# A nanobody against a Hyphomicrobium AMP-binding domain-containing protein

The target was an AMP-binding domain-containing protein from Hyphomicrobium, possibly a single domain of it.

Target sequence: MRKSIGTSAALDIIGDFQDVLRDRLYEFEKCKDASPAAQFKVLHDLSTTAETLGLLELALASERLVYQLRYDPDAPYDSDLSAAVVDAGGRAIHAIEDYLRHASH

Starting nanobody: QVQLQESGGGLVQAGGSLRLSCVASGRSVSNDDMVWFRQAPGKERKFVAAIRKLATLEAESVKGRFTISRDNAKNTVHLQMNSLKPEDTAVYYCHSQTFDGSEAYWGKGTQVTVSS

Backbone model:
């Protein structure tokens, strides 16, 4: 059973998660030339963060790239999957900013 | 321990369809990666498709023709194979792996043969 959280506390928690999400997206952009193990770690963390926040589009995009890295490692780097993560990340950040702005009124 | 049992393979003409099933037992695999691989004679085992929860990925060579899905109530994963080609002929293996990679299991495989 979920605990009841007051509105101000809930907004603080959501803001903290947005900061985590920004950090994960920054690390994703940095990991392009990293080792496969490092890339997997970044995408796993991003996927988990997105899932926790209910950001389905970002979670799905991240999981697809994780699958490629883990199960089809000889396939060429898929720039479409990578772009989908970036695009979904941008939409997710915007959606959270919009929610926080609206809820503060 | 997880045991995986594939079924649904067989002989089919090019352009035809088959539906493979992989039933897991031992524990729920609803949070595992569930993966189909295939191995043609004399070749290495190759990735076909993967699913965890709702996210899916198919290999480029089967994209648009094969669809992976799962039924968590039956602890089962499926591979719907449409527009089959002779080059799809292989033994198809079901594979499960926990997200952290600590457990991994393989089925015994099911033969798919596509005649021209």
């Amino acid at each position: 059973m979920r605990k009841s959280i007051g509105t101000s506390a809930a907004l603080d928690i959501i803001g903290d998660f947005q900061d985590v999400l920004r950090d994960r997206l920054y690390e994703f952009e940095k990991c392009k030339d990293a080792s496969p193990a490092a890339q997997f770690k970044v995408l796993h963390d991003l996927s988990t963060t997105a899932e926790t926040l209910g950001l389905l589009e970002l979670a799905l995009a991240s999981e697809r790239l994780v699958y490629q890295l883990r199960y089809d490692p000889d396939a060429p780097y898929d720039s479409d999957l990578s772009a989908a993560v970036v695009d979904a990340g941008g939409r997710a950040i915007h959606a959270i900013e919009d929610y926080l702005r609206h809820a503060s009124h | 321990q997880v045991q995986l049992q594939e079924s649904g393979g067989g002989l089919v003409q090019a352009g035809g369809s088959l539906r493979l099933s992989c039933v897991a037992s031992g524990r729920s695999v609803s949070n595992d990666d569930m993966v189909w691989f295939r191995q043609a004679p004399g070749k290495e085992r190759k990735f076909v498709a993967a699913i965890r929860k709702l996210a899916t990925l198919e290999a480029e060579s089967v994209k648009g023709r094969f669809t992976i899905s799962r039924d968590n109530a039956k602890n089962t994963v499926h591979l719907q194979m449409n527009s089959l080609k002779p080059e799809d002929t292989a033994v198809y293996y079901c594979h499960s792996q926990t997200f952290d990679g600590s457990e991994a299991y393989w089925g015994k495989g099911t033969q798919v043969t596509v005649s021209s």

The site was mostly helical. The target's Y67 and Y71 offered aromatic surface, surrounded by the charged E51, E63, R64 and R70, and the nanobody met them with its three CDR loops and part of its framework. Numbering is sequential along each chain and follows no antibody scheme.

All structures and binding outcomes were computed, and none was measured. Each mutant was built on the best design so far, called the parent, and compared with it.

## CDR3 and the aromatic contacts

Changing Q to Y at position 97 weakened predicted binding. The CDR3 glutamine had lain against target R70 and hydrogen bonded to it. The mutant could not be placed reliably, though a rigid ring may have fitted that space poorly.

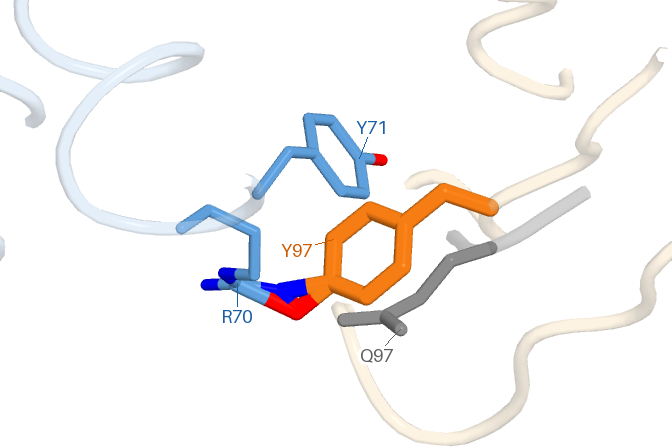
Q to Y at position 97 near target R70 and Y71, with the old side chain gray, the new one orange and target residues blue. Only one of the repeated predictions is pictured each time, with dashes for its possible hydrogen bonds; some don't hold up in repeat predictions, and the text doesn't count them.

The next mutant combined V to D at position 35, L to N at 57 and F to L at 99, and predicted binding was much weaker. The original side chains had touched target Y71, Y67 with Q68, and H44, respectively. No dependable complex emerged. Two greasy contacts had become polar and a ring was gone, but the cost could not be divided among them.

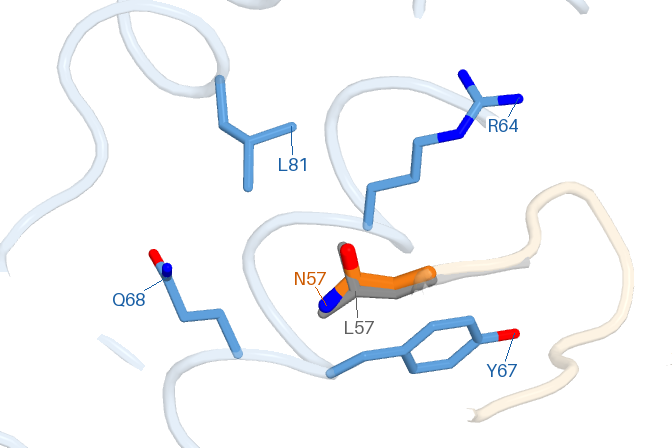
L to N at position 57, laid onto the parent's pose, near target R64, Y67, Q68 and L81.

With F to Y at position 99, predicted binding was stronger. Both rings rested on target H44, and the backbone hydrogen bond to target R70 stayed. A hydroxyl may suit this polar neighborhood, although the residue's contacts did not explain the gain. This mutant became the parent.

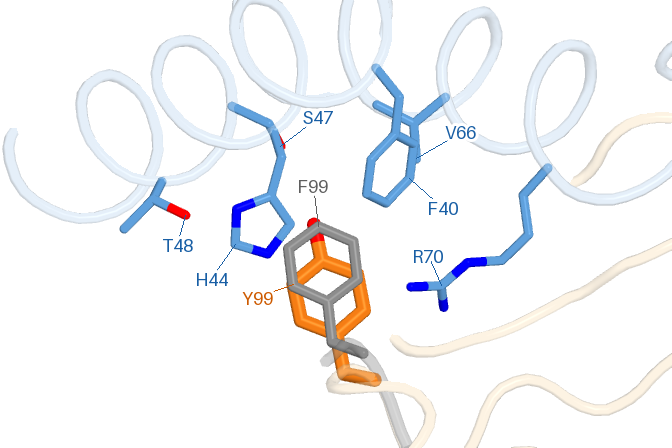
F to Y at position 99, with target F40, H44, T48 and R70.

## CDR2 and the helix from L60 to Y71

Together, D to T at position 32, L to Q at 54 and Q to D at 97 made predicted binding far weaker. In the parent, binder D32 had no lasting contact and Q97 now only grazed target R70 and Y71. Binder L54 lay against target E51 and E63, with a backbone hydrogen bond to the latter. It had the most to lose, but the mutant's placement was uncertain and no change was isolated.

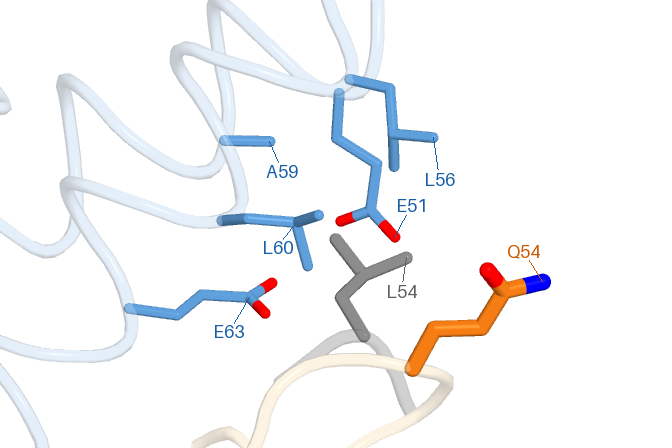
L to Q at position 54, with target E51, A59, L60 and E63.

Predicted binding was weaker after L to Y at position 57. The tyrosine kept the leucine's contacts with target Y67 and Q68 and also reached L81. Elsewhere, binder F37 left target Y71, and binder L54 and A55 lost their backbone hydrogen bonds to target E63. The larger ring seemed to have nudged the nanobody out of position.

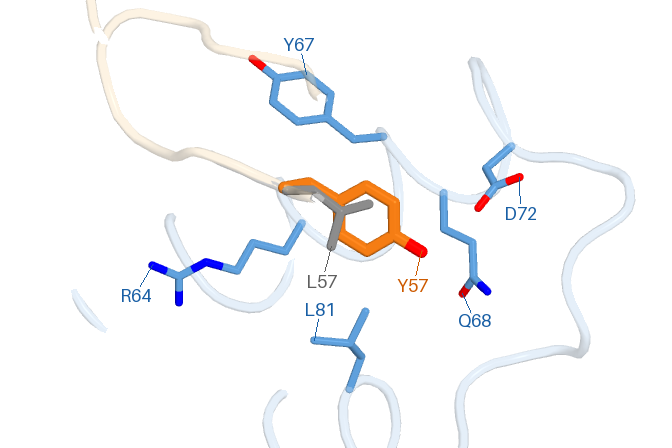
L to Y at position 57, with target Y67, Q68 and L81.

A mutant carrying R to F at position 52, D to E at 100 and G to F at 101 had much weaker predicted binding and no convincing pose. Binder R52 had formed a salt bridge with target E63, leaned on Y67 and hydrogen bonded to it through the backbone. Phenylalanine cannot replace that charge, a plausible cause since the other two positions had only brushed target R70.

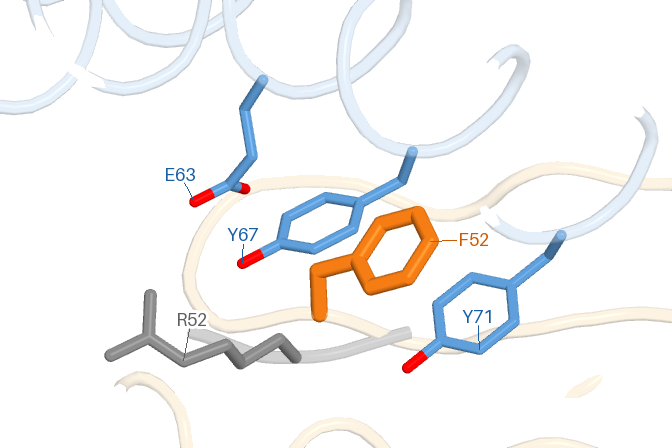
R to F at position 52, with target E63, Y67 and Y71.

L to A at position 57 left predicted binding far weaker. The mutant did not settle reliably on the target, probably because a methyl group could not cover the surface of target Y67 and Q68 as leucine had.

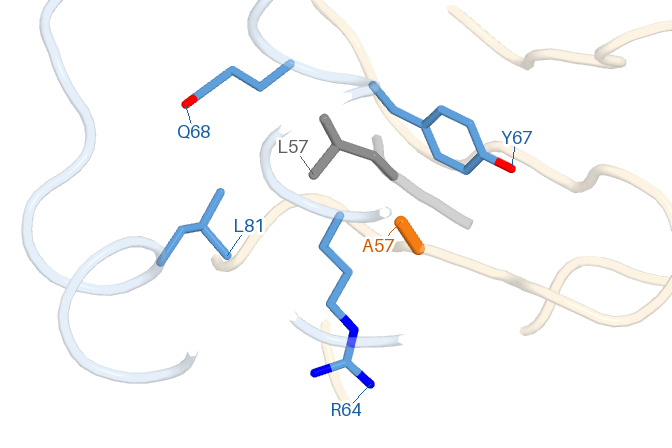
L to A at position 57, with target R64, Y67, Q68 and L81.

For A to M at position 55, T to F at 56 and Q to W at 97, predicted binding was much weaker. Binder A55 had nestled against target L60, E63 and R64, with backbone hydrogen bonds to E63 and Y67, while the backbone of binder T56 bonded to target R64. Such a close approach may leave little room for bulk. The pose was unresolved, however, and the tryptophan could also have contributed.

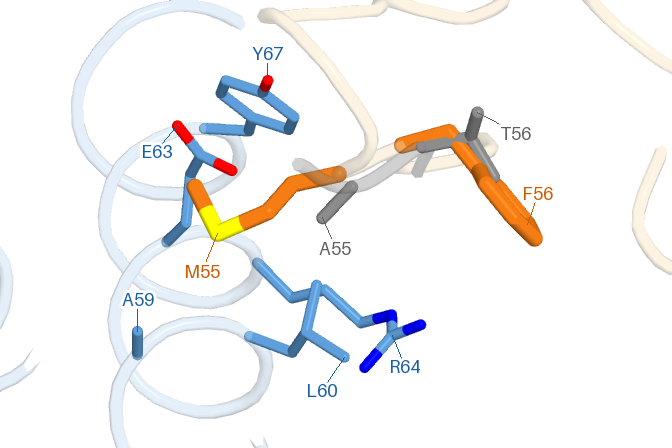
A to M at position 55 and T to F at 56, laid onto the parent's pose, near target L60, E63, R64 and Y67.

Changing L to V at position 57 made predicted binding far weaker, with no trustworthy complex. Valine is hydrophobic but shorter and branched nearer the backbone. Taken with alanine and tyrosine, this suggested that the surface of target Y67 and Q68 needed leucine's particular reach and shape.

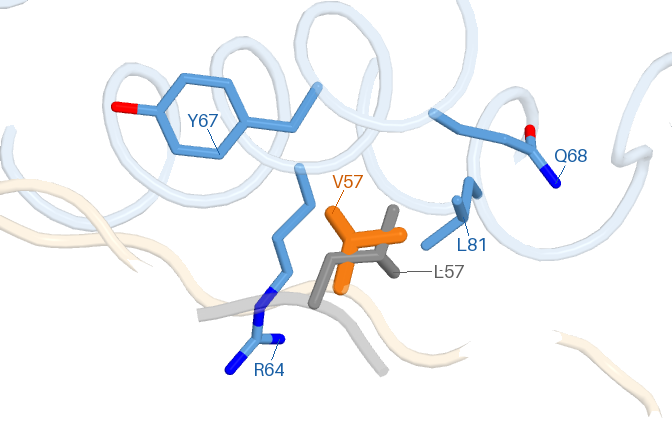
L to V at position 57, with target R64, Y67, Q68 and L81.

A to S at position 55 gave weaker predicted binding. Serine kept the backbone bonds to target E63 and Y67 and added a hydrogen bond to E63. It gave up alanine's snug contacts with target L60, E63 and R64, and binder L54 lost its backbone bond to E63. The new polar bond apparently did not repay those losses.

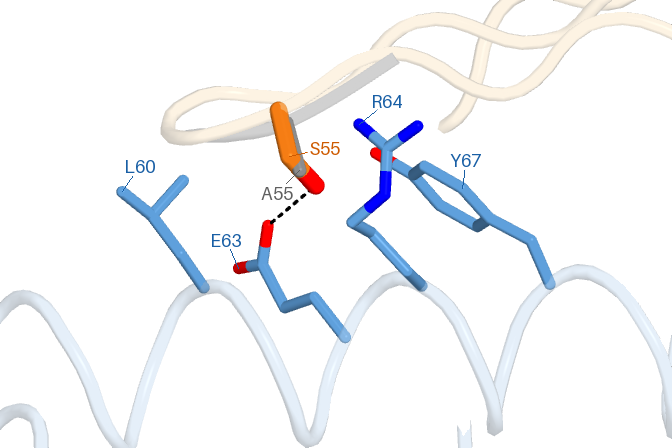
A to S at position 55, with target L60, E63, R64 and Y67.

Predicted binding was far weaker with A to W at position 50, L to I at 57 and Q to M at 97. Binder A50 and L57 had both touched target Y67, while Q97 had contributed little contact. Crowding by tryptophan or isoleucine's different branching could have disturbed the fit around that ring, but no reliable structure was available to tell.

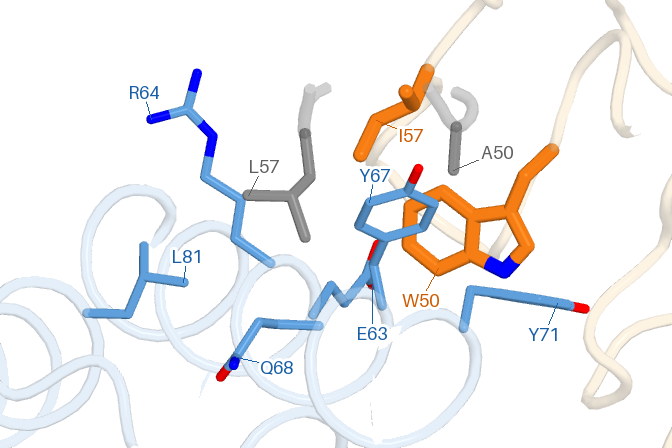
A to W at position 50 and L to I at 57, with target Y67, Q68 and Y71.

The single change of L to E at position 54 weakened predicted binding and left the pose uncertain. Leucine had lain against target E51 and E63, so a carboxylate there would probably be repelled by both.

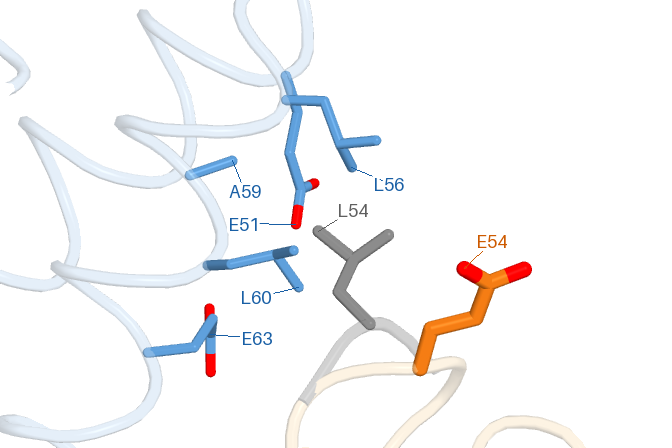
L to E at position 54, with target E51, L60 and E63.

Combining A to F at position 50, A to Y at 55 and Q to S at 97 produced much weaker predicted binding. The alanines had sat close against target Y67 and against L60, E63 and R64, respectively. The mutant found no credible placement, consistent with rings crowding tight spaces, though the serine's share was unknown.

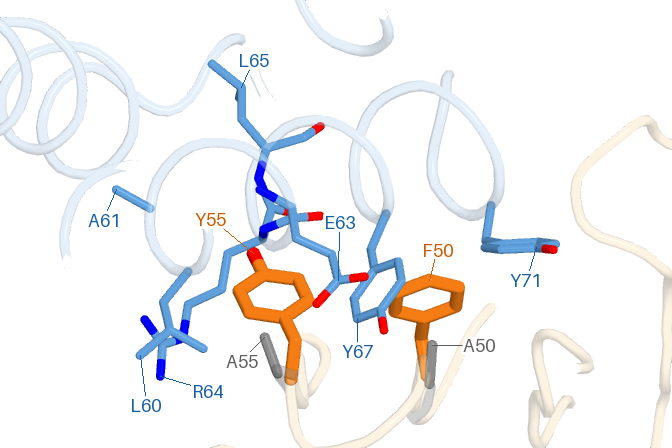
A to F at position 50 and A to Y at 55, laid onto the parent's pose, near target L60, E63, R64 and Y67.

## The loops around R70, H44 and E51

With D to Y at position 33, I to Y at 51 and Q to E at 97, predicted binding was far stronger. Binder D33 had made a salt bridge with target R70 and a hydrogen bond to Y71. Binder E97 now supplied both, while the new Y33 spread across target V66, Y67, R70 and Y71. Position 51 only skimmed target Y67, before and after.

Binder K46 also gained a salt bridge with target D74, and binder K53 and L54 came against target E51 and A59. Binder A55 eased away from target E63, and Y99 lost its backbone bond to R70. Moving the acid to CDR3 seemed to free position 33 for a ring, although no change was tested alone. All three were carried forward.

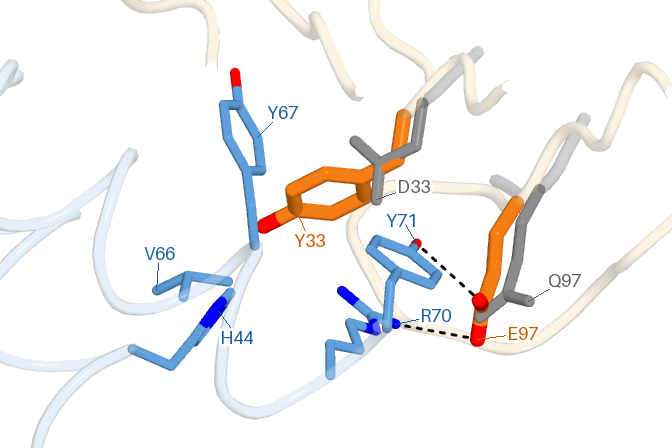
D to Y at position 33 and Q to E at 97, with target V66, Y67, R70 and Y71.

K to R at position 53, A to K at 59 and G to A at 101 left predicted binding about the same. The arginine kept the salt bridge with target E51 and added a backbone bond to E63. The lysine made a new salt bridge with target D72, while position 101 still only grazed R70. Binder Y33 gained target F40 and H44, but binder R52 lost a salt bridge with target E51 and binder L54 left target A59 and L60. Gains and losses may have cancelled, and the parent was kept.

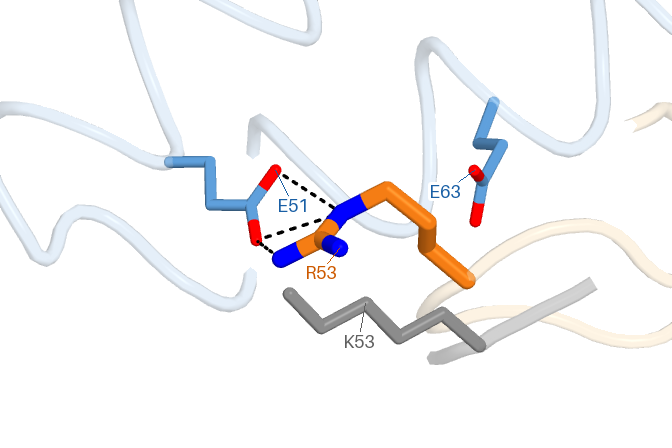
K to R at position 53, with target E51 and E63.

Y to P at position 51, A to G at 55 and Y to D at 99 yielded much weaker predicted binding, without a dependable pose. Binder Y99 had rested on target H44 and, in this parent, hydrogen bonded to T48. Aspartate removed that ring, while proline and glycine could have reshaped CDR2 where its backbone met target E63 and Y67.

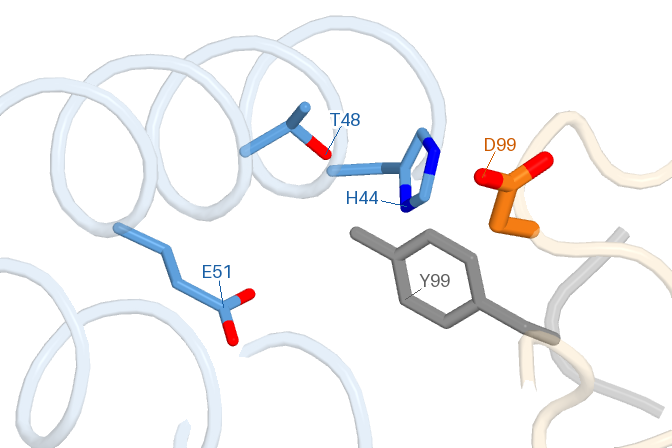
Y to D at position 99, with target H44, T48 and E51.

Predicted binding was far weaker for Y to L at position 33, R to G at 52 and D to I at 100. Binder D100 had no persistent contact, but the other changes removed the ring covering target V66, Y67, R70 and Y71 and the arginine bridging target E51 and E63. Either loss might explain why the mutant could not be placed securely.

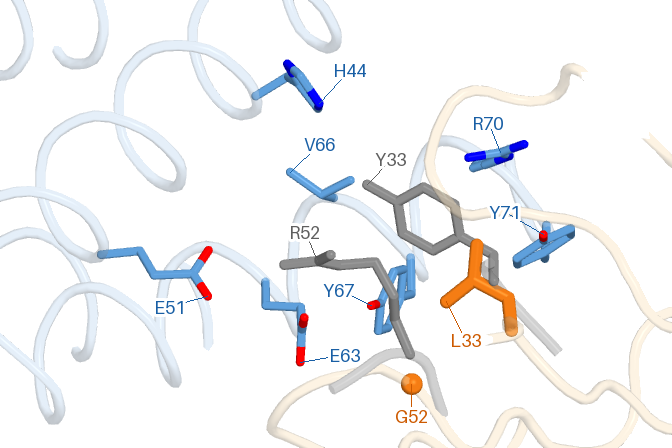
Y to L at position 33 and R to G at 52, with target E51, E63, Y67 and Y71.

A mutant with K to R at position 53, A to K at 59 and T to Y at 98 showed stronger predicted binding and became the parent. Binder R53 and K59 again paired with target E51 and D72. Binder Y33 again reached target F40 and H44, with the same losses at binder R52 and L54. The earlier mutant sharing R53 and K59 had shown no gain, which pointed to adding Y98 or keeping G101. Position 98 merely traded a glancing contact with target R70 for one with F40, so the contacts left the difference unexplained.

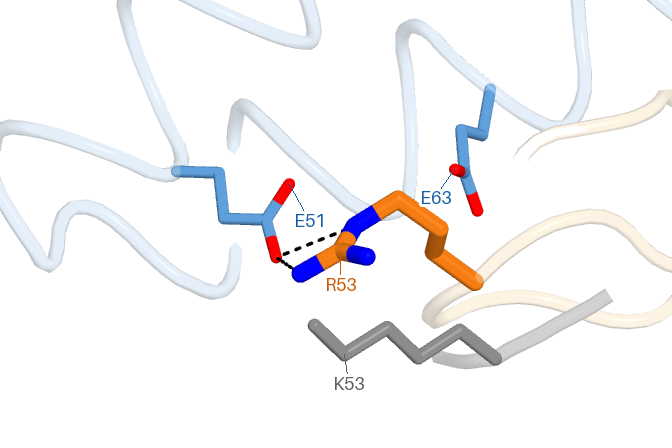
K to R at position 53, with target E51 and E63.

On its own, Y to L at position 33 made predicted binding much weaker, and no reliable complex formed. The tyrosine had touched target F40, V66, Y67 and Y71 and hydrogen bonded to H44. Leucine presumably lacked the breadth to span them, and it had no hydroxyl to offer.

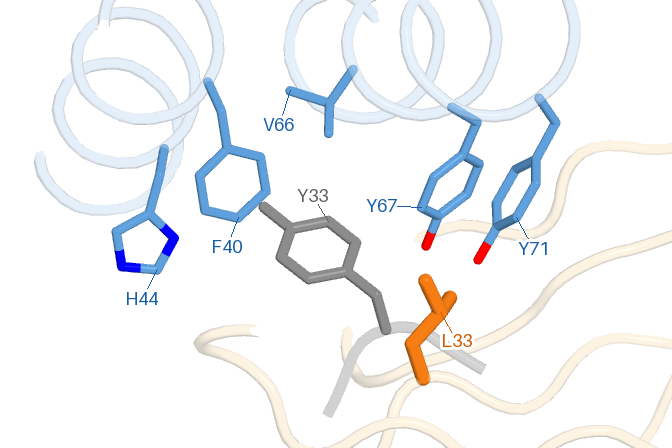
Y to L at position 33, with target F40, H44, V66, Y67 and Y71.

## The whole interface

The best design carried Y33, Y51, R53, K59, E97, Y98 and Y99 as its changes from the start. Its predicted binding was far stronger than the starting nanobody's, and its interface was modelled with confidence.

Final nanobody: QVQLQESGGGLVQAGGSLRLSCVASGRSVSNDYMVWFRQAPGKERKFVAAYRRLATLEKESVKGRFTISRDNAKNTVHLQMNSLKPEDTAVYYCHSEYYDGSEAYWGKGTQVTVSS

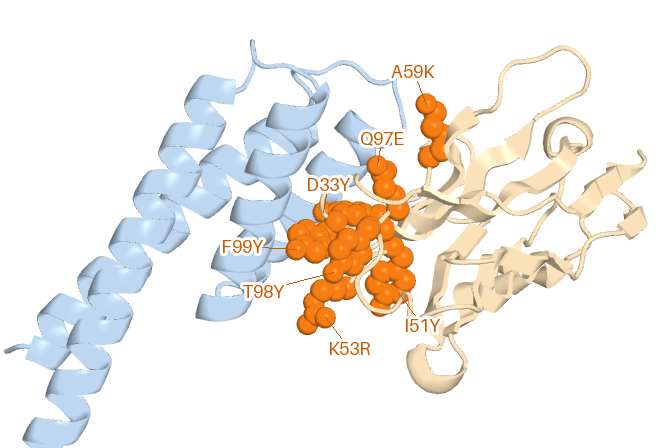
The final complex, with the target pale blue, the binder pale orange and side chains differing from the start as orange spheres.

The predictions favored close coverage of target Y67 and Y71. On the binder, that meant tyrosine at 33, leucine at 57 and alanine at 50, with V35, F37, F47 and H95 gathered around target Y71. They also favored alanine at 55, where the CDR2 backbone bonded to the target helix, and tyrosine at 99 against target H44.

Around this core, the favored design matched charges: binder E97 with target R70, R52 with E63, R53 with E51, K59 with D72 and K46 with D74. None of these pairs was tested alone, and extra salt bridges did not guarantee stronger predicted binding.

Single changes argued against leucine at binder position 33, glutamate at 54, serine at 55, tyrosine at 97, and alanine, valine or tyrosine at 57. With less certainty, the combined mutants argued against bulky side chains at 50 and 55 and against giving up the arginine at 52.